Engineer: The target is a Hafnia protein containing a terminase large subunit domain, and our sequence may cover just one domain of it. The site is a mostly helical surface with neighboring loops and strands, and the binder is a nanobody.

Target sequence: MTQTAQNKKYAAELDQLLPHFFPHQLNWHKAKKHKTRHITASRQIGCDYYFAFEALQNAIATGEDQIFLGGTIAQAQIASPYIFGFVYKAQLEGLLEGFNITRHHPQHLVLPNGAKISFLSPKCRLSSFHGNVYVPNYAWSDNPRNMIAAASSLSMYKGNSRTFYTSVSDQKGAYEAYQRILAHRDVWTDKVDLYQAQNGDSGMLSALSIEEIKHSFTPDQFNMLMMCQWPQESAE

Starting nanobody: EVQLVESGGGQVETGGSLRLSCQASGSISSFDIMAWFRQRPGKEREFVATILIEDGSTTYGSSVKGRFTISRDNAKSTVYLQMNSLKPEDTAVYYCYANVFLEESWGQGTQVTVSS

Predicted complex (target, then binder):
């Protein structure tokens, strides 16, 4: 079997895990061909879990490098245990036979087809990295604009994508960055609040009571973090 | 829209050097990224080098790393590409690129020809 045929086989086998995802995650899956995507999301609705799967499947299918770009390396690395988890779950079902990820470095995973999944921050030496970029929680970084610039730099090739996903933040510069990304004419966007994510499906979403979540936050915090409401828009 | 004008292209022998310049119509201190791309005969346009304007950090395509250097002069609103150890496969039209909050601007390109 050629390497291209093996890549296609493994990628198709990962599609068998798609029924475990919630409707909003499947909507993001359908949108992965767009070069630039922006998702405004409630906390606790499985963004990191889903995008870890997508990055793994893309790396396998295409051989292209994937990059998680966080405000810190630790924030980028949140995706790593999910990636290993998907491989493990697939292999328990008799899928991905012979597939093995090498943990080359804490910041890098290497797949059998040579694709690398990297976990970086803007403070890393970026000089030799290119790929499809995932930018978790950019609105919570110290410098949201720099996160966007770094993501753009890492995804300069025509076939590379960049996906920004974040809960709403009151950090300086977060709202401006959000507005500027959404104003870009070629951006695919989605917004998923806690209620929209609360569709019954087993596996990924926490069965947390909305009432328990509401009691954990002030009304303003709940509206920002769980209902995707920017403070700047509410005050107007 | 930002206007970008490339210069410095031409013909050079294998092993030679060229320096490309790109002058922007506005202050580059307000940009996020400046970069060089190239389009080789019969190929798609490809990334060559970037510079992040805020902190000056650079990235390079694998085929040019170690041979090409991107730099800037904020006072002149200019970005440079120093191309050393040129090879025939470096023959291409070289394009200047700028990015401000994901909005892209391109120059018209300058031809570089590397002869055997």
């Amino acid at each position: 079997m050629t390497q291209t045929a093996q890549n296609k086989k493994y990628a198709a086998e990962l599609d068998q895990l798609l029924p475990h995802f919630f409707p909003h995650q499947l909507n993001w899956h359908k949108a992965k061909k767009h070069k630039t995507r922006h998702i405004t999301a409630s906390r606790q609705i499985g963004c990191d879990y889903y995008f870890a799967f997508e990055a793994l499947q893309n790396a396998i299918a295409t051989g292209e490098d994937q990059i998680f770009l966080g405000g810190t390396i630790a924030q980028a690395q949140i995706a790593s245990p999910y990636i290993f988890g998907f491989v493990y779950k697939a292999q328990l079902e008799g899928l991905l036979e012979g597939f093995n990820i090498t943990r080359h470095h804490p910041q890098h995973l290497v797949l059998p087809n040579g694709a690398k999944i990297s976990f970086l921050s803007p403070k890393c030496r970026l000089s030799s990295f290119h790929g499809n970029v995932y930018v978790p929680n950019y609105a919570w970084s110290d410098n949201p604009r720099n996160m966007i610039a770094a993501a753009s730099s890492l995804s300069m090739y025509k076939g590379n994508s960049r996906t920004f996903y974040t809960s709403v933040s009151d950090q300086k510069g977060a709202y401006e960055a959000y507005q500027r990304i959404l104003a870009h004419r070629d951006v695919w966007t989605d917004k998923v609040d806690l209620y929209q994510a609360q569709n019954g499906d087993s596996g990924m979403l926490s069965a947390l009571s909305i009432e328990e979540i509401k009691h954990s936050f002030t009304p303003d915090q709940f509206n920002m973090l769980m209902m995707c409401q920017w403070p700047q828009e509410s005050a107007e | 829209e930002v206007q970008l004008v490339e210069s410095g292209g031409g013909q050079v022998e294998t092993g030679g050097s060229l320096r490309l310049s790109c002058q922007a119509s506005g202050s580059i201190s307000s940009f996020d990224i400046m970069a060089w791309f190239r389009q080789r005969p019969g190929k798609e346009r490809e990334f060559v080098a970037t510079i992040l304007i805020e902190d000056g950090s650079t990235t390079y395509g694998s085929s040019v790393k170690g041979r090409f250097t991107i730099s800037r002069d904020n006072a002149k609103s200019t970005v440079y590409l120093q191309m050393n150890s040129l090879k025939p496969e470096d023959t291409a039209v070289y394009y200047c690129y700028a990015n401000v909050f994901l909005e892209e601007s391109w120059g018209q390109g300058t031809q570089v020809t590397v002869s055997s």

Numbering is sequential along each chain, with no antibody scheme. How do the two meet?

Analyst: The structures are models, and every binding outcome is predicted from them rather than measured. The nanobody's CDR1 lies against the target helix carrying R145 and A149, while CDR2 reaches the loop around L126 and S127. CDR3 spans from that helix toward target R180 and H184. Binder I33, F37, F47 and Y97 gather around target M156.

Engineer: What does F101->H in CDR3 do?

Analyst: It is predicted to weaken binding greatly. The phenylalanine rests against target R145, A177 and R180, whereas the histidine mutant cannot be placed reliably. A smaller, more polar ring probably suits the alanine and the arginines' hydrocarbon stems less well.

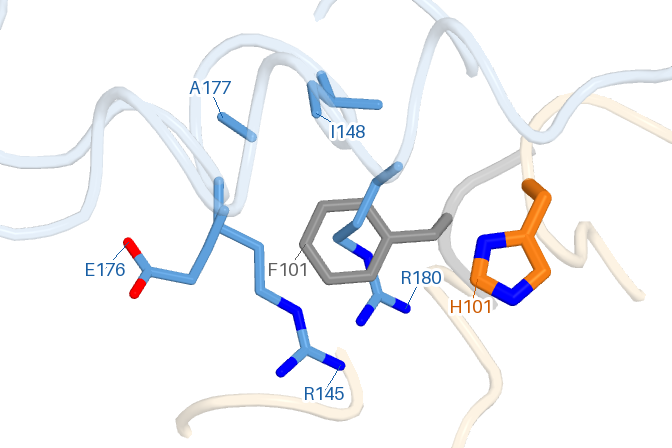
F101->H near target R145, A177 and R180, with the old side chain gray, the new one orange and target residues blue. In every panel, a dashed line is a polar contact in that particular model; the description keeps to bonds found in a majority of the models.

Engineer: And F101->L?

Analyst: The calculation strongly disfavors it. No dependable arrangement emerges to replace the ring's contacts with target R145, A177 and R180. Leucine is nonpolar too, which suggests that a broad, flat shape matters here as well.

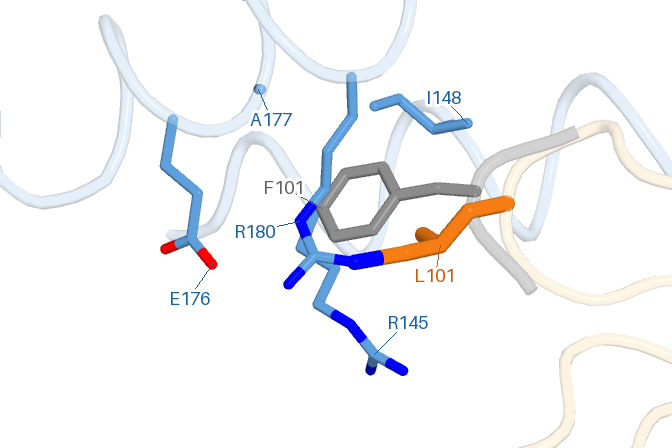
F101->L beside target R145, A177 and R180.

Engineer: What about the next CDR3 position, with L102->E?

Analyst: This mutant is predicted to bind far worse. Leucine lies against target I148, I181 and H184, and its backbone hydrogen-bonds to H184. With glutamate the binding geometry is uncertain, plausibly because burying a charge among those isoleucines is costly.

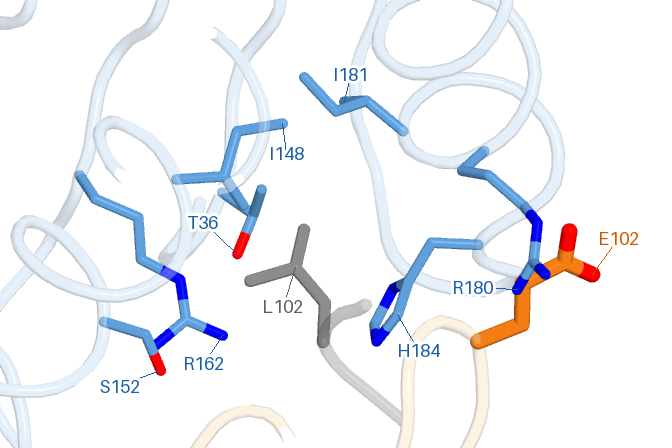
L102->E overlaid on the earlier design's pose, near target I148, I181 and H184.

Engineer: How does F101->D fare?

Analyst: It is heavily disfavored by the calculation, so the starting design remains the current lead. Aspartate might seem a natural partner for target R145 and R180, yet the mutant has no trustworthy placement. Those arginines appear to serve this position as a packing surface, which a short acid cannot cover.

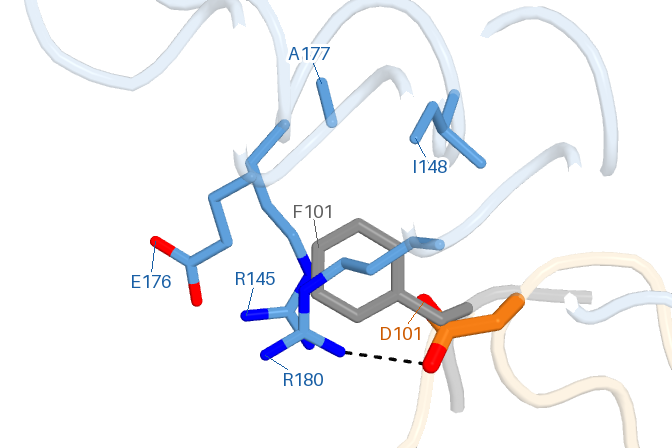
F101->D with target R145, E176 and R180.

Engineer: What happens with T59->V in CDR2?

Analyst: It is predicted to strengthen binding, and this mutant becomes the current lead. Threonine sits against target L126 and S127, while valine only grazes these, F129 and S153. Elsewhere, binder L52 gains contact with target S153, and binder L102 loses its backbone hydrogen bond to target H184. Replacing a hydroxyl with a methyl may suit the nearby leucine, but such light contacts do not clearly explain the gain.

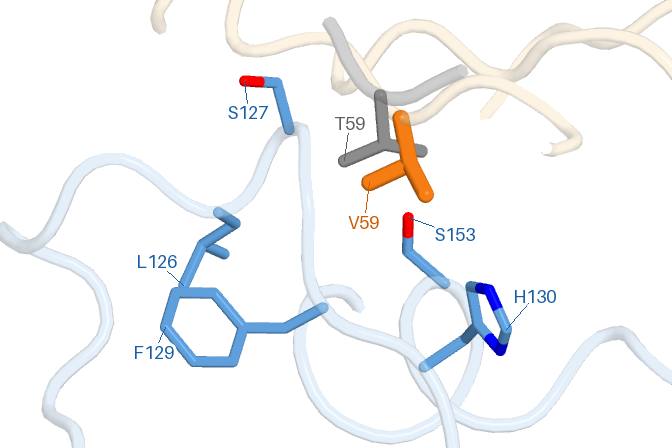
T59->V near target L126, S127, F129 and S153.

Engineer: With V59 in place, what does F101->Y do?

Analyst: The calculation favors it, and Y101 joins the current lead. Tyrosine keeps the ring's contacts with target R145, E176, A177 and R180 and adds I148. In the framework, binder E44 now meets target K158, and binder Y60 gains packing and a backbone hydrogen bond with target S127. Binder L52 and L102 lose touch with target S153 and I181, respectively. The benefit may reflect this wider settling rather than the added hydroxyl itself.

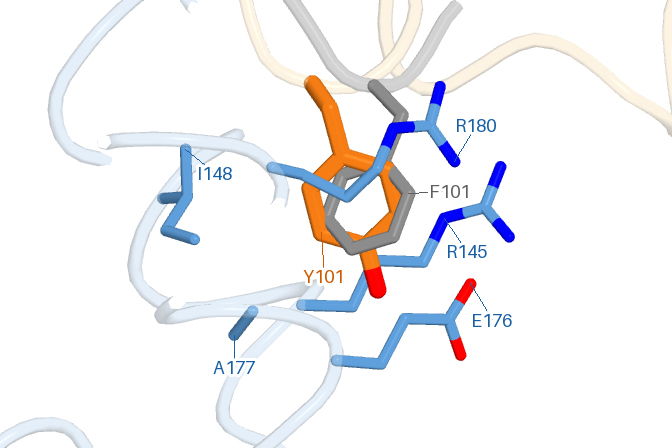
F101->Y among target R145, I148, E176, A177 and R180.

Engineer: How about S57->I in CDR2?

Analyst: Binding is predicted to weaken sharply, so serine stays. It only brushes target P122, whereas isoleucine leans on target L126. That looks like a reasonable nonpolar pairing, and the contacts do not explain the loss.

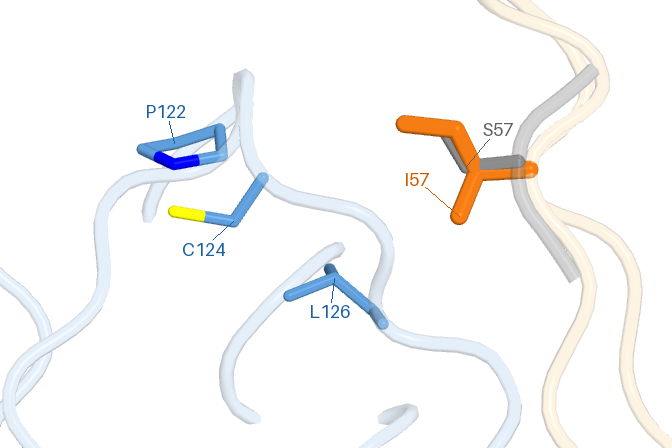
S57->I near target P122, C124 and L126.

Engineer: What comes of V59->A?

Analyst: The mutant is predicted to bind much worse, and valine is kept. In the current lead, valine rests on target L126 and S153, but alanine meets only S127. Binder I33, E44 and L52 also lose their respective contacts with target M156, K158 and A149, although binder L102 gains target R162, F164 and I181. A branched side chain at 59 may help seat the whole nanobody.

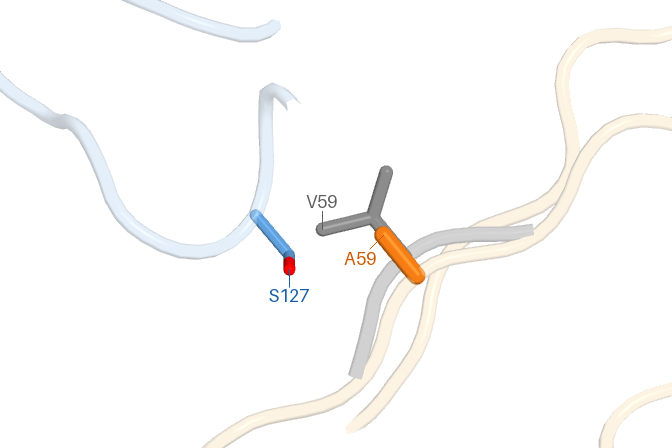
V59->A beside target S127, with the old binder overlaid on the new pose.

Engineer: And D32->Q in CDR1?

Analyst: That mutation is strongly disfavored by the calculation. Aspartate forms a salt bridge with target R145 and lies against both it and A149. The glutamine mutant cannot be positioned with confidence. Losing the negative charge is a likely cause, though the extra length could also matter.

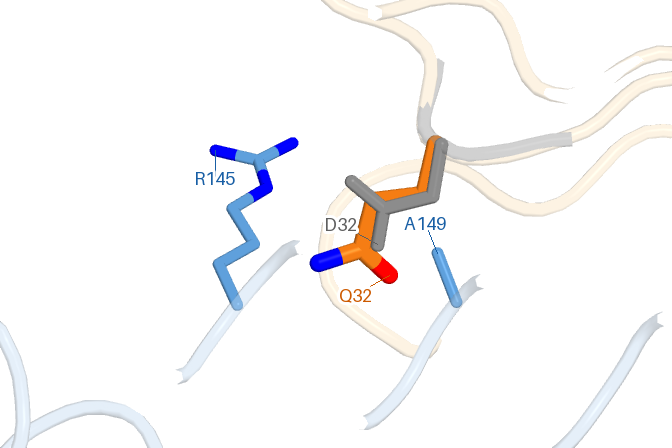
D32->Q overlaid on the earlier design's pose, beside target R145 and A149.

Engineer: What does N99->E do in CDR3?

Analyst: It is predicted to strengthen binding greatly, so the current lead now carries V59, E99 and Y101. Asparagine scarcely reaches target S152, while glutamate hydrogen-bonds to it. The longer side chain probably brings a good acceptor within range of the serine hydroxyl.

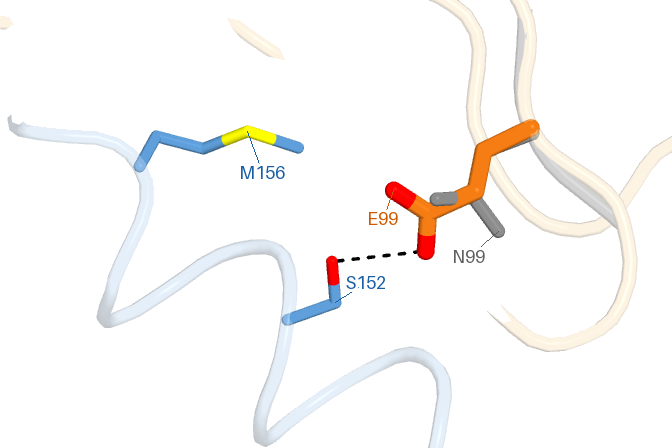
N99->E near target S152 and M156.

Engineer: What if we now apply the reversal, Y101->F?

Analyst: Predicted binding is essentially unchanged, and tyrosine stays. Both rings contact target R145, I148, E176, A177 and R180. In this background the hydroxyl seems dispensable, with the six-membered aromatic ring doing the work.

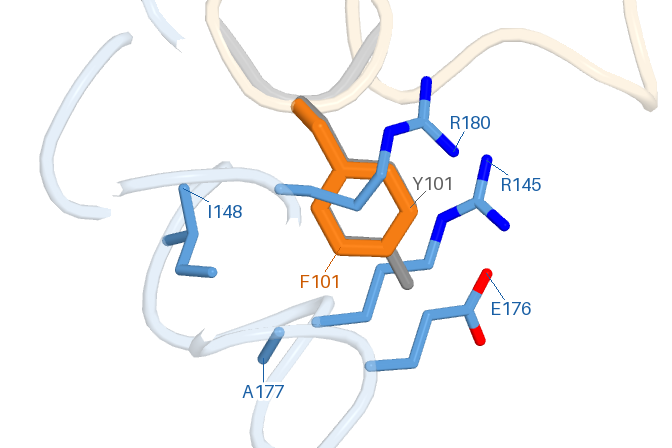
Y101->F among target R145, I148, E176, A177 and R180.

Engineer: How does L102->F compare with the current lead?

Analyst: The calculation has no real preference, so leucine remains. Phenylalanine keeps target I148 and H184, including the backbone hydrogen bond, and trades I181 for T36, S152, R162 and F164. Binder T50 gains a hydrogen bond to target S153, while binder Y101 loses target E176. There seems to be room for a larger nonpolar group, but touching more residues brings no clear advantage.

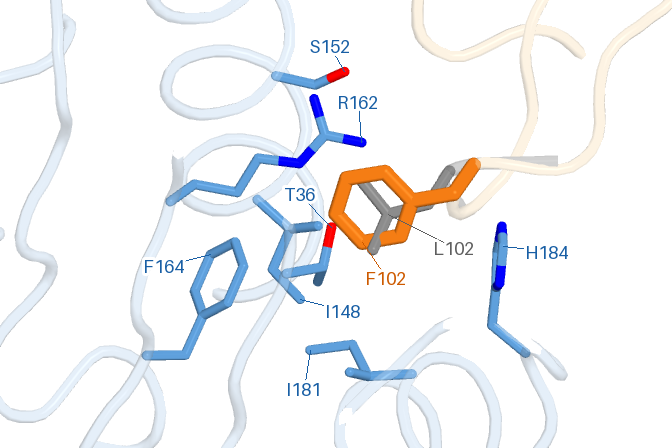
L102->F with target T36, I148, R162, F164, I181 and H184.

Engineer: And L102->V?

Analyst: This one is predicted to bind worse. Valine keeps target I181 and picks up T36, R162 and F164, but gives up I148 and both the packing and backbone hydrogen bond with H184. Binder I33 loses target S152 and S153, and binder K65 loses target S128. Gains elsewhere, including a salt bridge from binder E99 to target R162, apparently do not compensate. Valine may be too short to fill leucine's place.

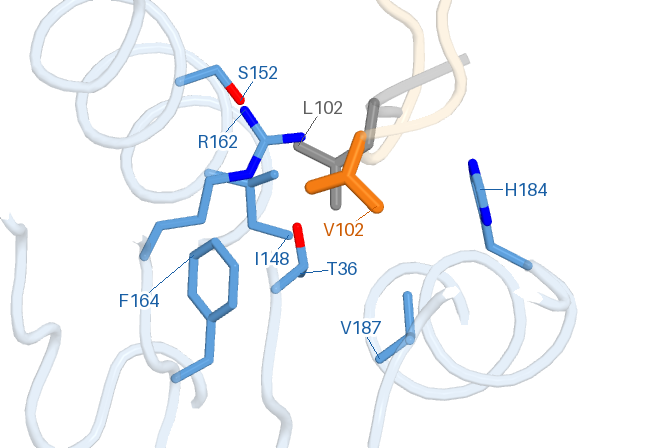
L102->V with target T36, I148, R162, F164 and H184.

Engineer: What is the effect of E54->Y in CDR2?

Analyst: It is predicted neither to strengthen nor to weaken binding appreciably, and glutamate is retained. A hydrogen bond to target N143 gives way to tyrosine lying against N146, while binder L52 replaces T50 in contacting target S153. These exchanges may roughly cancel.

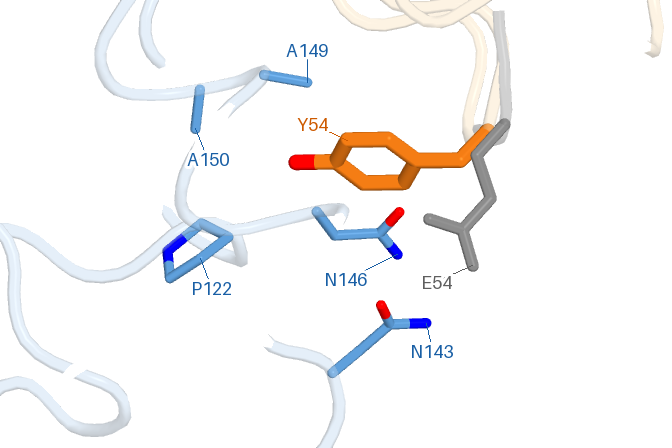
E54->Y near target P122, N143 and N146.

Engineer: What about T50->W, also in CDR2?

Analyst: The calculation disfavors it by a wide margin. Threonine fits against target S153 and M156, and tryptophan keeps both while adding a hydrogen bond to S153. Binder E54 and V59 gain contacts too. However, binder I33 and F37 lose target M156, and binder E44 loses target K158. The bulky ring probably disrupts the shared packing around the methionine.

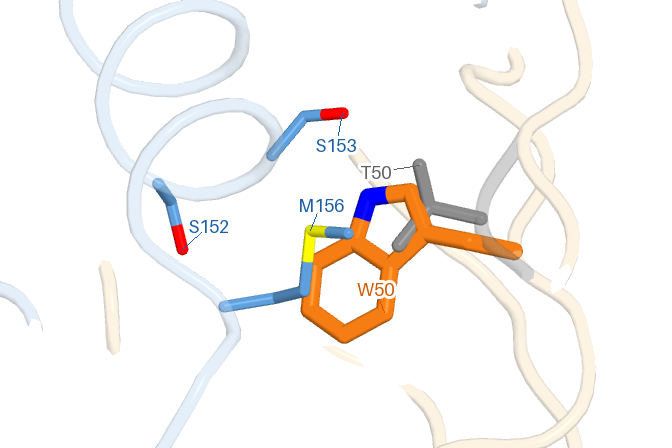
T50->W beside target S152, S153 and M156.

Engineer: How does E54->N fare?

Analyst: The mutant is predicted to bind about as well, leaving the current lead unchanged. Glutamate's hydrogen bond to target N143 disappears, and asparagine only skims N143 and N146. Together with the tyrosine result, this suggests the bond contributes little.

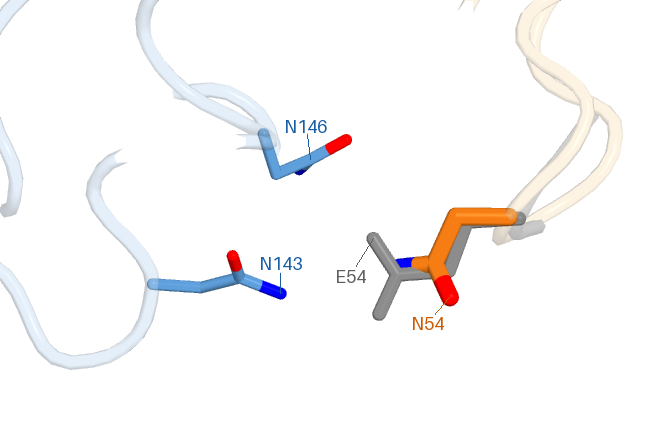
E54->N beside target N143 and N146.

Engineer: Which design comes out best overall?

Analyst: The one combining T59->V, N99->E and F101->Y, which is predicted to bind far better than the start and has a confidently modeled interface.

Its sequence is: EVQLVESGGGQVETGGSLRLSCQASGSISSFDIMAWFRQRPGKEREFVATILIEDGSTVYGSSVKGRFTISRDNAKSTVYLQMNSLKPEDTAVYYCYAEVYLEESWGQGTQVTVSS

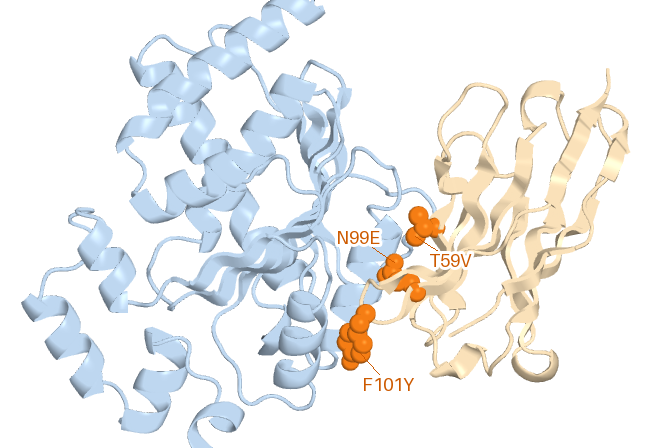
The whole final complex, with the target pale blue, the binder pale orange and side chains that differ from the start as orange spheres.

Engineer: So what does this target want from a binder?

Analyst: In CDR3, the predictions favor tyrosine or phenylalanine at 101, against target R145, A177 and R180, and leucine or phenylalanine at 102, against target I148 and H184. They also favor acids with specific partners: binder E99 reaching target S152, and binder D32 pairing with target R145.

In CDR2, valine is the preferred residue of those tried at 59, near target L126 and S153. A compact threonine at 50 appears to leave room for binder I33, F37, F47 and Y97 to enclose target M156, though those neighbors are not themselves tested. Binder position 54 is tolerant, accepting glutamate, tyrosine or asparagine.

The predictions argue against histidine, leucine or aspartate at binder position 101, glutamate or valine at 102, glutamine at 32 and alanine at 59. They also disfavor the added bulk of tryptophan at 50 or isoleucine at 57, even though each makes a new contact.